This site on a bacterial BPSL0067 family protein is mostly loop, and its chemistry is mixed. A binder has to accommodate two arginines, a glutamate, several small polar residues and a few hydrophobic side chains, all close together.

Target sequence: MPGPYVISDLSLLTTLPGKDAVVPASDQGYGVQCVGLVKYYSSCGATAVWKEGDLVGESPGLARGTAIATFDDTGKYRSAASGNHACFFISFMPSNTGITVLEQHVWPDPNKIQTRNIIYRGGRGDPSNDANAYSVIL

Starting nanobody: QVQLVQSGGGLVQAGGSLRLSCAASVRLSSFVLVGWYRQAPGKQRELVADIAIDGDTDYADSGKGRFTISRDNAKNTVYLQMNRLKPEDTAVYYCHALLPGFRGPEAWGQGTQVTVSS

Predicted starting complex, target first:
């Protein structure tokens, strides 16, 4: 089914932080990956079929629990490229400084599910650390 | 309107040190990023170092281990300490700040010449 995709149960946004990272059946043999969280807890399917949707920063009404990712210049998610990340959107940060997300496979605790605040960096640095770089997964 | 006023810089011999200062007209907590870029003659402007509102720092490889960015929130001032300077560090150094928002405004300082002689 085409996107957008939403976390299967909104309560997971508050109950999953601190739990062990998940590996969906489709990722057998690859171990924990950031995309595994959104694939396990939503219907977004394989990264090869993902399409870039609206920019998160231009979507002030974005629903809690929406699956989002960084995409390359062609609108594709490239697992081998640096700067790739996928997560669930939770909320916009106060004072319009960025977004809060639910994620996994991020240092210092890559085997845990956690929340992170990602600020708008205006295209500077690694896209995974820049709220400007995130779009809805369709 | 945000203003960034730079001081420091000048002529120094190779191996020497300089500290650049950048005083902001607003509290530093108003910026999501603040730091320095530099531009040598005939080259593109490049990042030197920045510090994010959450304290995260980023350094270009060319100055890593020699340069340290820091801030003094009480003085609304950001510093770049440059040690073990090389002739290749010769450039105009610009303070830069990014304000909040998806399309946050930017502010630039006036530029400070740093010249490293052999």
């Amino acid at each position: 089914m085409p996107g957008p995709y939403v976390i299967s149960d909104l309560s997971l946004l508050t109950t999953l932080p601190g739990k062990d990272a998940v590996v969906p059946a489709s990722d057998q043999g690859y171990g924990v990956q950031c995309v595994g969280l959104v694939k396990y807890y939503s219907s977004c399917g394989a990264t090869a079929v993902w399409k870039e949707g609206d920019l998160v920063g231009e979507s002030p009404g974005l629903a809690r629990g929406t699956a989002i990712a960084t995409f390359d210049d062609t609108g594709k998610y490239r697992s081998a490229a640096s700067g790739n990340h996928a997560c669930f959107f939770i909320s916009f940060m106060p004072s319009n400084t960025g977004i809060t997300v639910l994620e996994q496979h991020v240092w210092p605790d890559p085997n845990k599910i956690q929340t992170r605040n990602i600020i708008y960096r205006g295209g500077r640095g690694d896209p995974s650390n820049d709220a400007n770089a995130y779009s809805v997964i369709l | 309107q945000v203003q960034l006023v730079q001081s420091g810089g000048g002529l120094v011999q190779a191996g020497g040190s300089l500290r650049l200062s950048c005083a902001a007209s607003v509290r530093l907590s108003s910026f999501v990023l603040v730091g320095w870029y530099r531009q040598a003659p005939g080259k593109q402007r490049e990042l030197v170092a920045d510090i994010a509102i959450d304290g995260d720092t980023d350094y270009a490889d060319s100055g890593k281990g020699r340069f340290t960015i820091s801030r003094d929130n009480a003085k609304n001032t950001v510093y770049l300490q440059m040690n073990r300077l090389k002739p290749e560090d010769t450039a105009v150094y610009y303070c830069h700040a990014l304000l909040p928002g998806f399309r946050g405004p930017e502010a630039w300082g006036q530029g400070t010449q740093v010249t490293v002689s052999s």

Every structure and effect described here is computed, not measured. Residues are numbered sequentially along each chain, not by an antibody scheme.

At the start, the binder's CDR3 lies against the target's N96, T97 and a patch around Y120. The binder's L33, D56 and L98 meet target R121, while its Y37, H96 and E106 meet target R124. This design is the first lead.

## L33I

The binder is changed by L33I in CDR1, and no net effect on binding is predicted. Isoleucine packs against target R121 as leucine does, so either shape seems acceptable. At target R124, a salt bridge from binder D50 replaces the one from E106. The starting design remains the current lead.

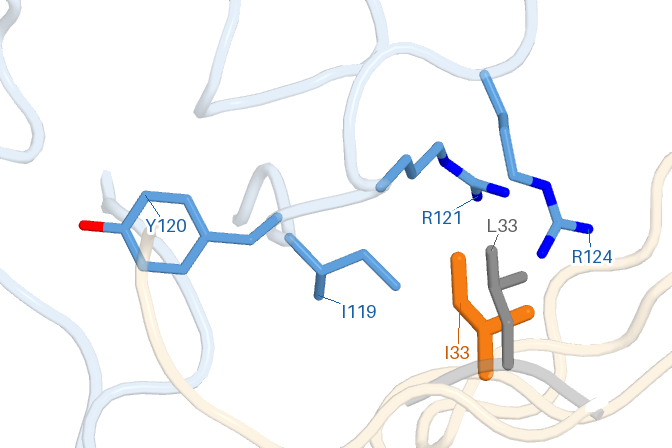
Binder change L33I near target I119, Y120, R121 and R124, with the old side chain gray, the new one orange and target residues blue. Only one of the repeated predictions is pictured each time, with dashes for its possible hydrogen bonds; the text follows the consensus of the predictions, so the two can differ.

## G101I and F102W

This mutant is built from the current lead with G101I and F102W in CDR3, and is predicted to be a far weaker binder. In the lead, G101 makes a backbone-to-backbone hydrogen bond with target N96. Binder F102 rests against target L55, G57, E58, Y120 and N132, and its backbone hydrogen-bonds to N132. The mutant has no reliable pose. Added bulk may crowd this loop, but the pair cannot show which change is responsible.

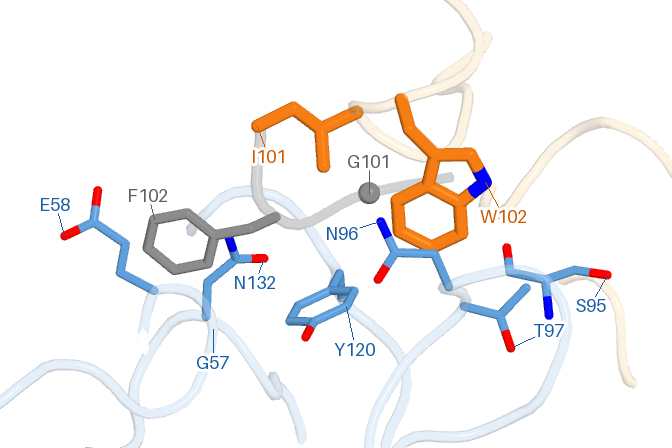
G101I and F102W laid onto the lead's pose, near target N96, T97, Y120 and N132.

## F102G

With F102G in place, predicted binding is weaker than for the current lead. The glycine backbone still hydrogen-bonds to target N132 and adds a bond to the backbone of target G57, while binder Y37 gains packing on target R124. The ring's packing is gone, however, and these gains apparently cannot replace it.

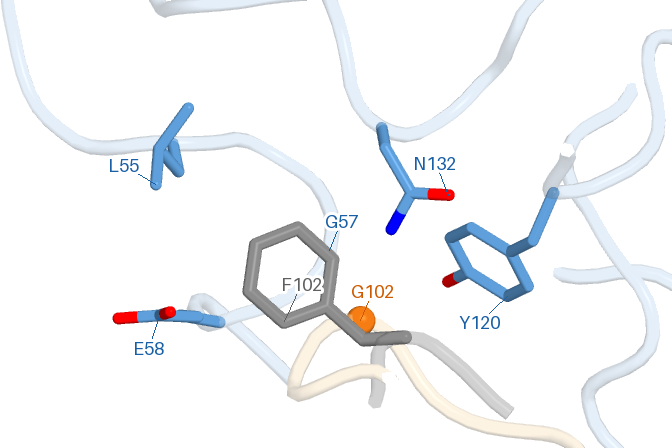
F102G beside target L55, G57, E58, Y120 and N132.

## F102R

What F102R does to modelled binding is weaken it sharply. Arginine could in principle pair with target E58, but no dependable pose emerges. A flexible, charged chain probably suits the surface around target L55 and Y120 poorly.

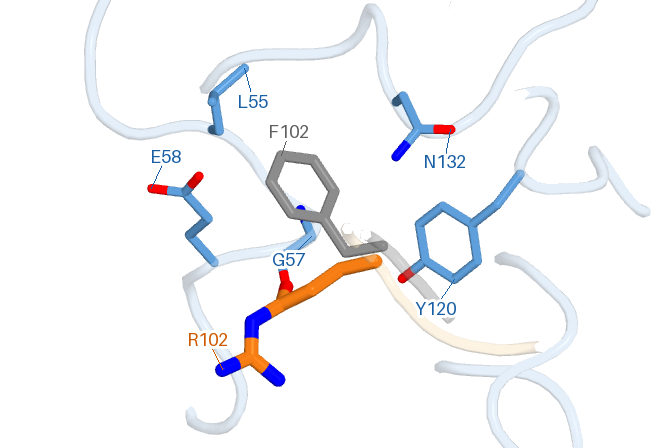
F102R with target L55, G57, E58, Y120 and N132.

## A52D and E106G

The likely effect of A52D in CDR2 with E106G in CDR3 is that predicted binding gets much weaker. In the lead, A52 only grazes target I119 and R121, and E106 forms a salt bridge with target R124. The mutant's placement is uncertain. Removing that ion pair or putting a charge beside a hydrophobic residue could each be costly, and their effects cannot be separated here.

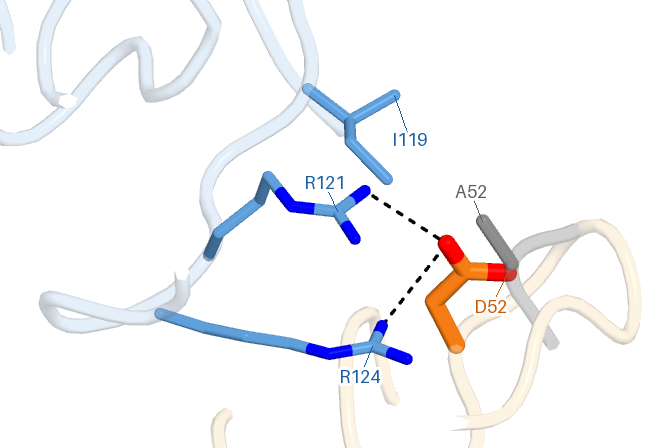
A52D near target I119, R121 and R124.

## F102M

Put simply, F102M is expected to make this binder stick far less tightly. Methionine is hydrophobic and close to phenylalanine in size, yet the model finds no convincing pose. The patch around target Y120 seems to need a flat, rigid ring as well as nonpolar bulk.

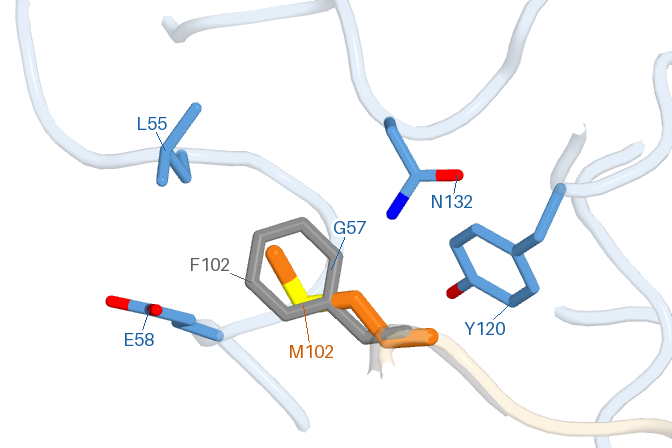
F102M among target L55, G57, E58, Y120 and N132.

## P100H

CDR3 is changed by P100H, and a large impairment of binding is predicted. The lead's proline packs against target T97, whereas the histidine mutant has no settled pose. Proline also restricts the backbone, so it may hold the binder's G101 and F102 in position.

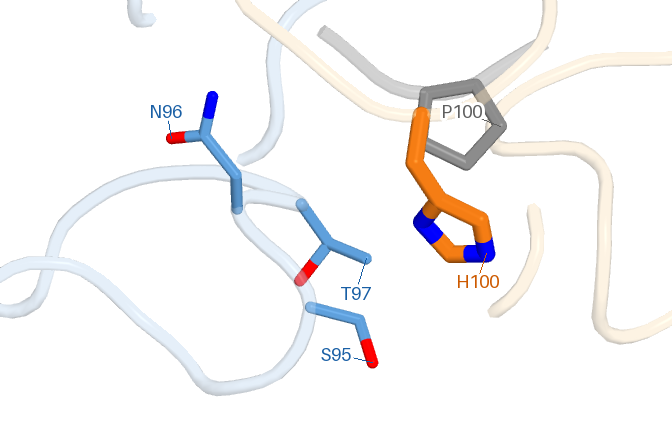
P100H next to target S95, N96 and T97.

## P105V

Built from the current lead, the P105V mutant is predicted to be the weaker binder. Neither residue at this CDR3 position touches the target consistently, so contacts do not explain the loss. An effect on loop shape is plausible.

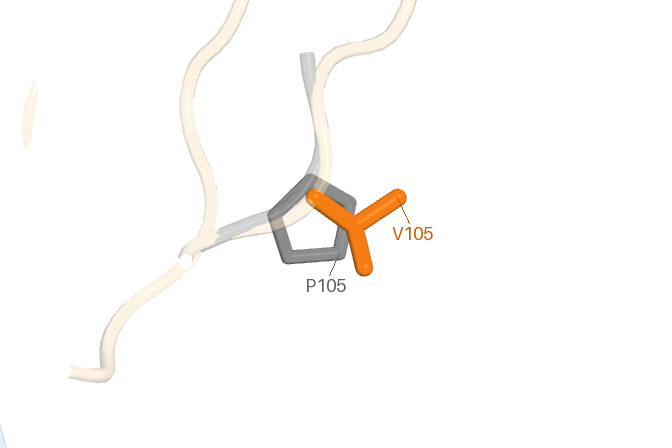
P105V, with no target residue close enough to be drawn.

## G101V

With G101V in place, computed binding is far weaker than for the current lead. There is no trustworthy pose in which to check the backbone bond to target N96. Both mutants with a branched side chain here fare badly, suggesting that the loop needs glycine's small size or backbone freedom. This also leaves the earlier F102W unjudged, since its partner change could account for that loss.

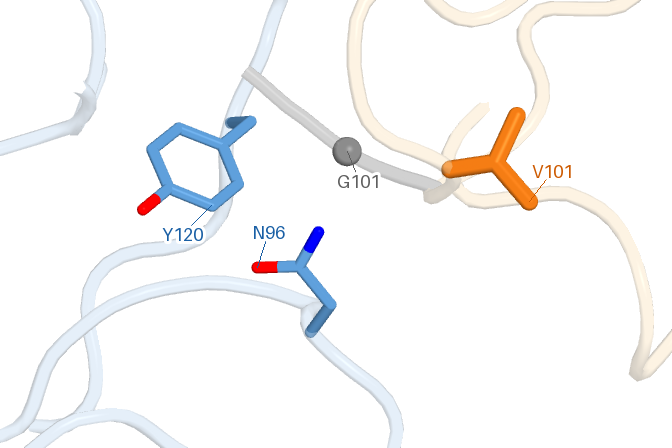
G101V laid onto the lead's pose, near target N96 and Y120.

## P100A

What P100A does to predicted binding is weaken it. Proline packs on target T97 in the current lead, but the alanine mutant cannot be placed with certainty. The loss is smaller than with histidine, yet even a small side chain falls short. Bulk alone is therefore unlikely to be the problem, and proline's ring probably contributes through its packing, its rigidity or both.

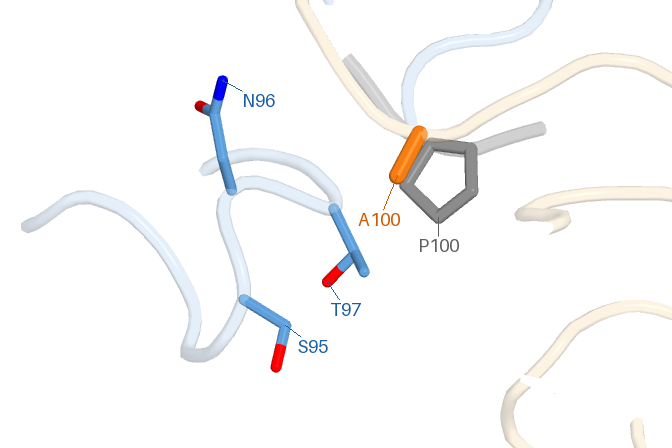
P100A near target S95, N96 and T97.

## F31I and D50E

The likely effect of F31I in CDR1 with D50E in CDR2 is that predicted binding gets stronger. Position 31 makes no steady target contact before or after. D50 has none either, while the longer E50 just reaches target R121 and R124. Binder V32 loses its packing on target T97. An acid closer to two arginines is chemically sensible, but neither change can be credited alone. Both are carried forward in the new lead.

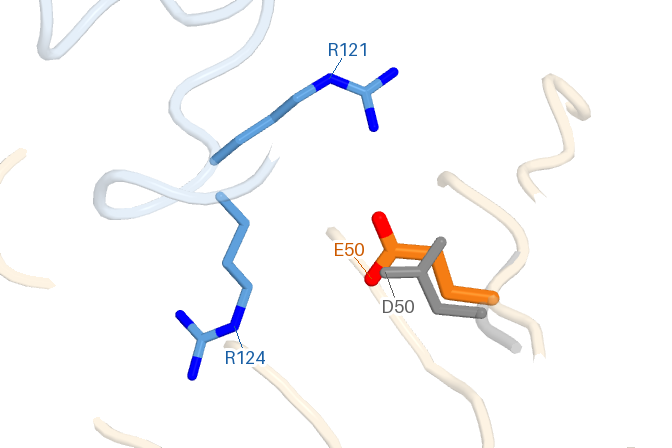
D50E near target R121 and R124.

## A52Q

Put simply, A52Q is expected to make this binder stick more tightly. Alanine hardly reaches target I119 and R121, whereas glutamine packs on the first and hydrogen-bonds to the second. Its length and neutral amide appear to serve both neighbors. Binder V32 regains target T97, although binder L33 and D56 lose their contacts with target R121. This mutant becomes the current lead.

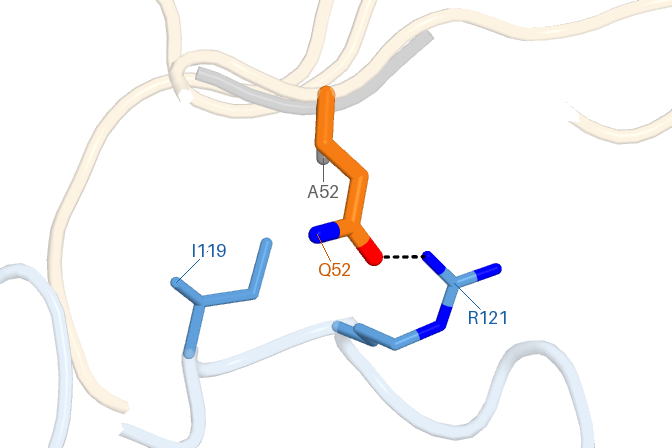
A52Q beside target I119 and R121.

## F102T

The current lead is changed by F102T, and predicted binding is impaired. Threonine keeps the backbone bond to target N132, but of the ring's packing partners it retains only Y120. The pose shifts: binder L33 gains target I119, while binder H96 loses its hydrogen bond to target R124 and binder R103 loses its salt bridge to target E58. The ring may therefore help set the whole binder's orientation.

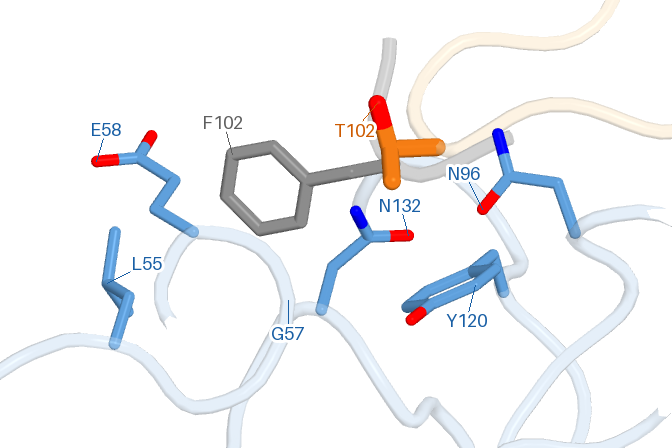
F102T with target L55, G57, E58, N96, Y120 and N132.

## Q52A and E106Q

Built from the current lead with Q52A and E106Q, this mutant is predicted to be the weaker binder. Alanine again only brushes target I119 and R121, and neutral Q106 makes slight contact with target R124 in place of a salt bridge. At target R121, binder L33 and D56 return as E50 loses the salt bridge it has in the lead. Binder V32 moves from target T97 to I119. Undoing A52Q could explain the result, so the cost of E106Q remains unclear.

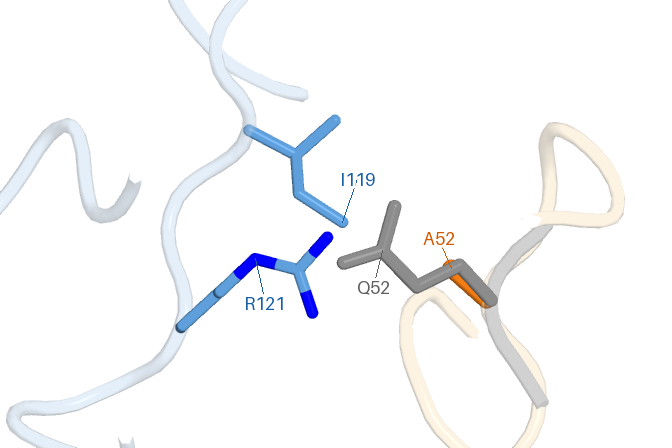
Q52A near target I119 and R121.

## E106P

With E106P in place, binding is expected to be far weaker than for the current lead. The mutant yields no reliable pose. Proline removes the charge that pairs with target R124 and also constrains the CDR3 backbone, and either could matter.

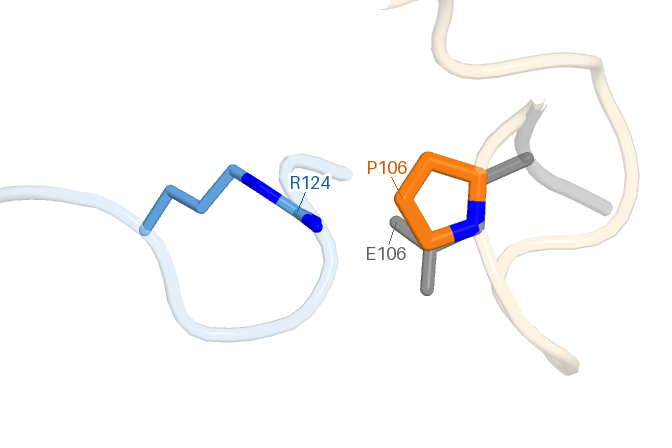
E106P laid onto the lead's pose, near target R124.

## Q52K

What Q52K does to modelled binding is weaken it. Lysine makes only glancing contact with target I119 and R121, giving up glutamine's packing and hydrogen bond. Binder V32 picks up target I119, but binder H96 loses its bond to target R124. A positive charge is probably unwelcome beside an arginine.

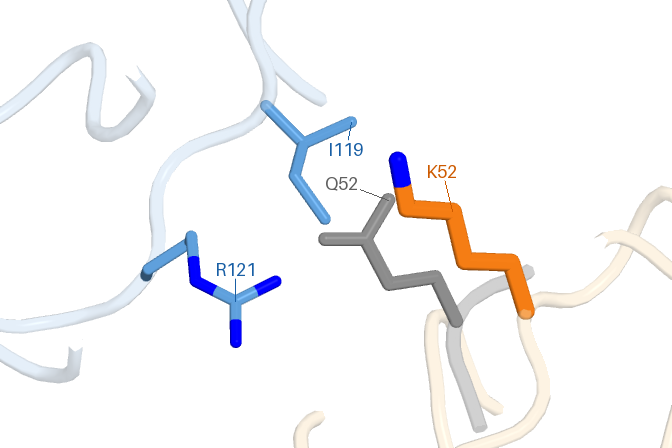
Q52K beside target I119 and R121.

## V32N

The likely effect of V32N in CDR1 is that predicted binding gets much stronger. Valine only packs on target T97. Asparagine keeps that contact and hydrogen-bonds to the backbone of both target T97 and Y120, while binder L33 again packs on target R121. The small amide likely satisfies backbone groups that valine cannot, linking two target loops. V32N is carried forward in the new lead.

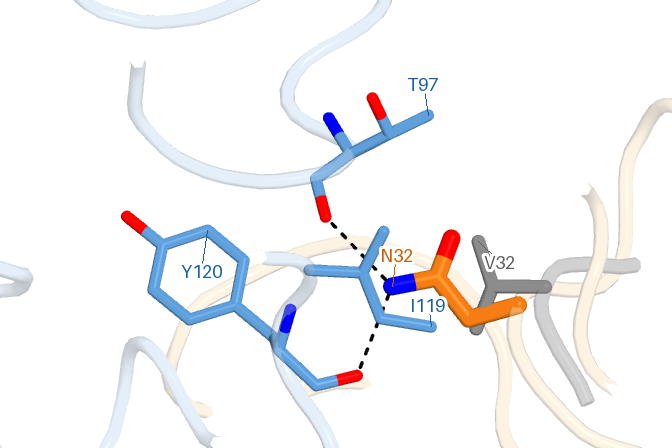
V32N with target T97, I119 and Y120.

## I53V

Put simply, I53V in CDR2 is predicted to leave this binder sticking about as tightly as before. Isoleucine skims target T97 and I119, and valine skims only I119. So marginal a contact seems able to spare a carbon, and the current lead stays.

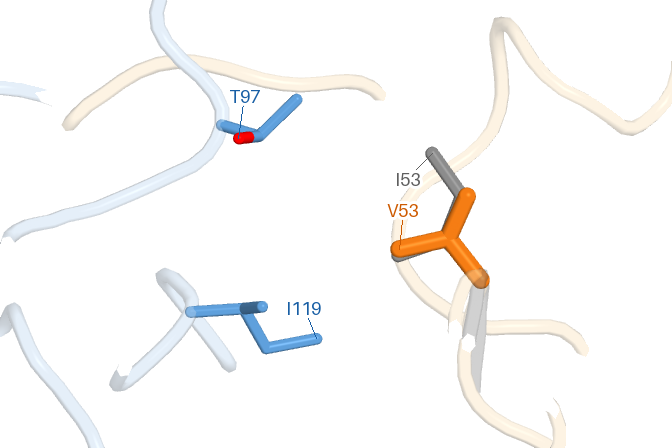
I53V near target T97 and I119.

## The resulting design

The best design carries F31I, V32N, D50E and A52Q. It has a confidently modelled interface and is predicted to bind far better than the start.

Its sequence: QVQLVQSGGGLVQAGGSLRLSCAASVRLSSINLVGWYRQAPGKQRELVAEIQIDGDTDYADSGKGRFTISRDNAKNTVYLQMNRLKPEDTAVYYCHALLPGFRGPEAWGQGTQVTVSS

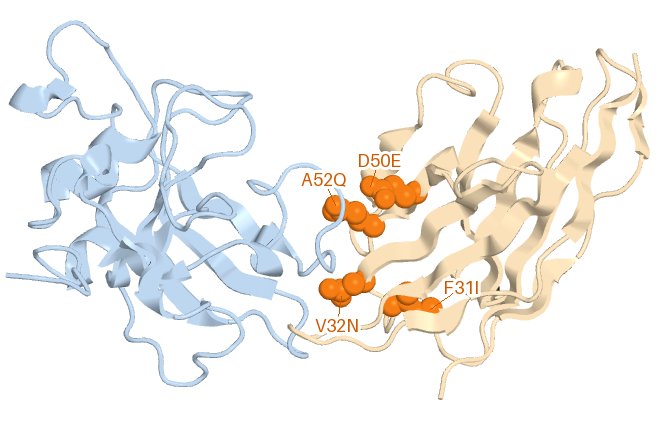
The whole complex, with the target pale blue, the binder pale orange and side chains that differ from the start as orange spheres.

## What this target wants

The predictions favor keeping the binder's CDR3 core intact: P100 against target T97, G101 bonded to the backbone of target N96, and the F102 ring on the patch around target Y120. Binder R103 pairs with target E58, and P105 is worth keeping despite its lack of contact.

They also favor neutral amides at two binder positions, N32 for the backbone of target T97 and Y120, and Q52 for target I119 and R121. Acids face the arginines, with binder E50 at target R121 and E106 at target R124, though the value of each charge alone is not established. Binder L33 and L98 pack on R121, and binder Y37 and H96 hydrogen-bond to R124.

Conservative swaps appear tolerated at binder positions 33 and 53. The predictions argue against branching at 101, nonaromatic residues at 102, lysine at 52, proline at 106 and replacing the prolines at 100 or 105.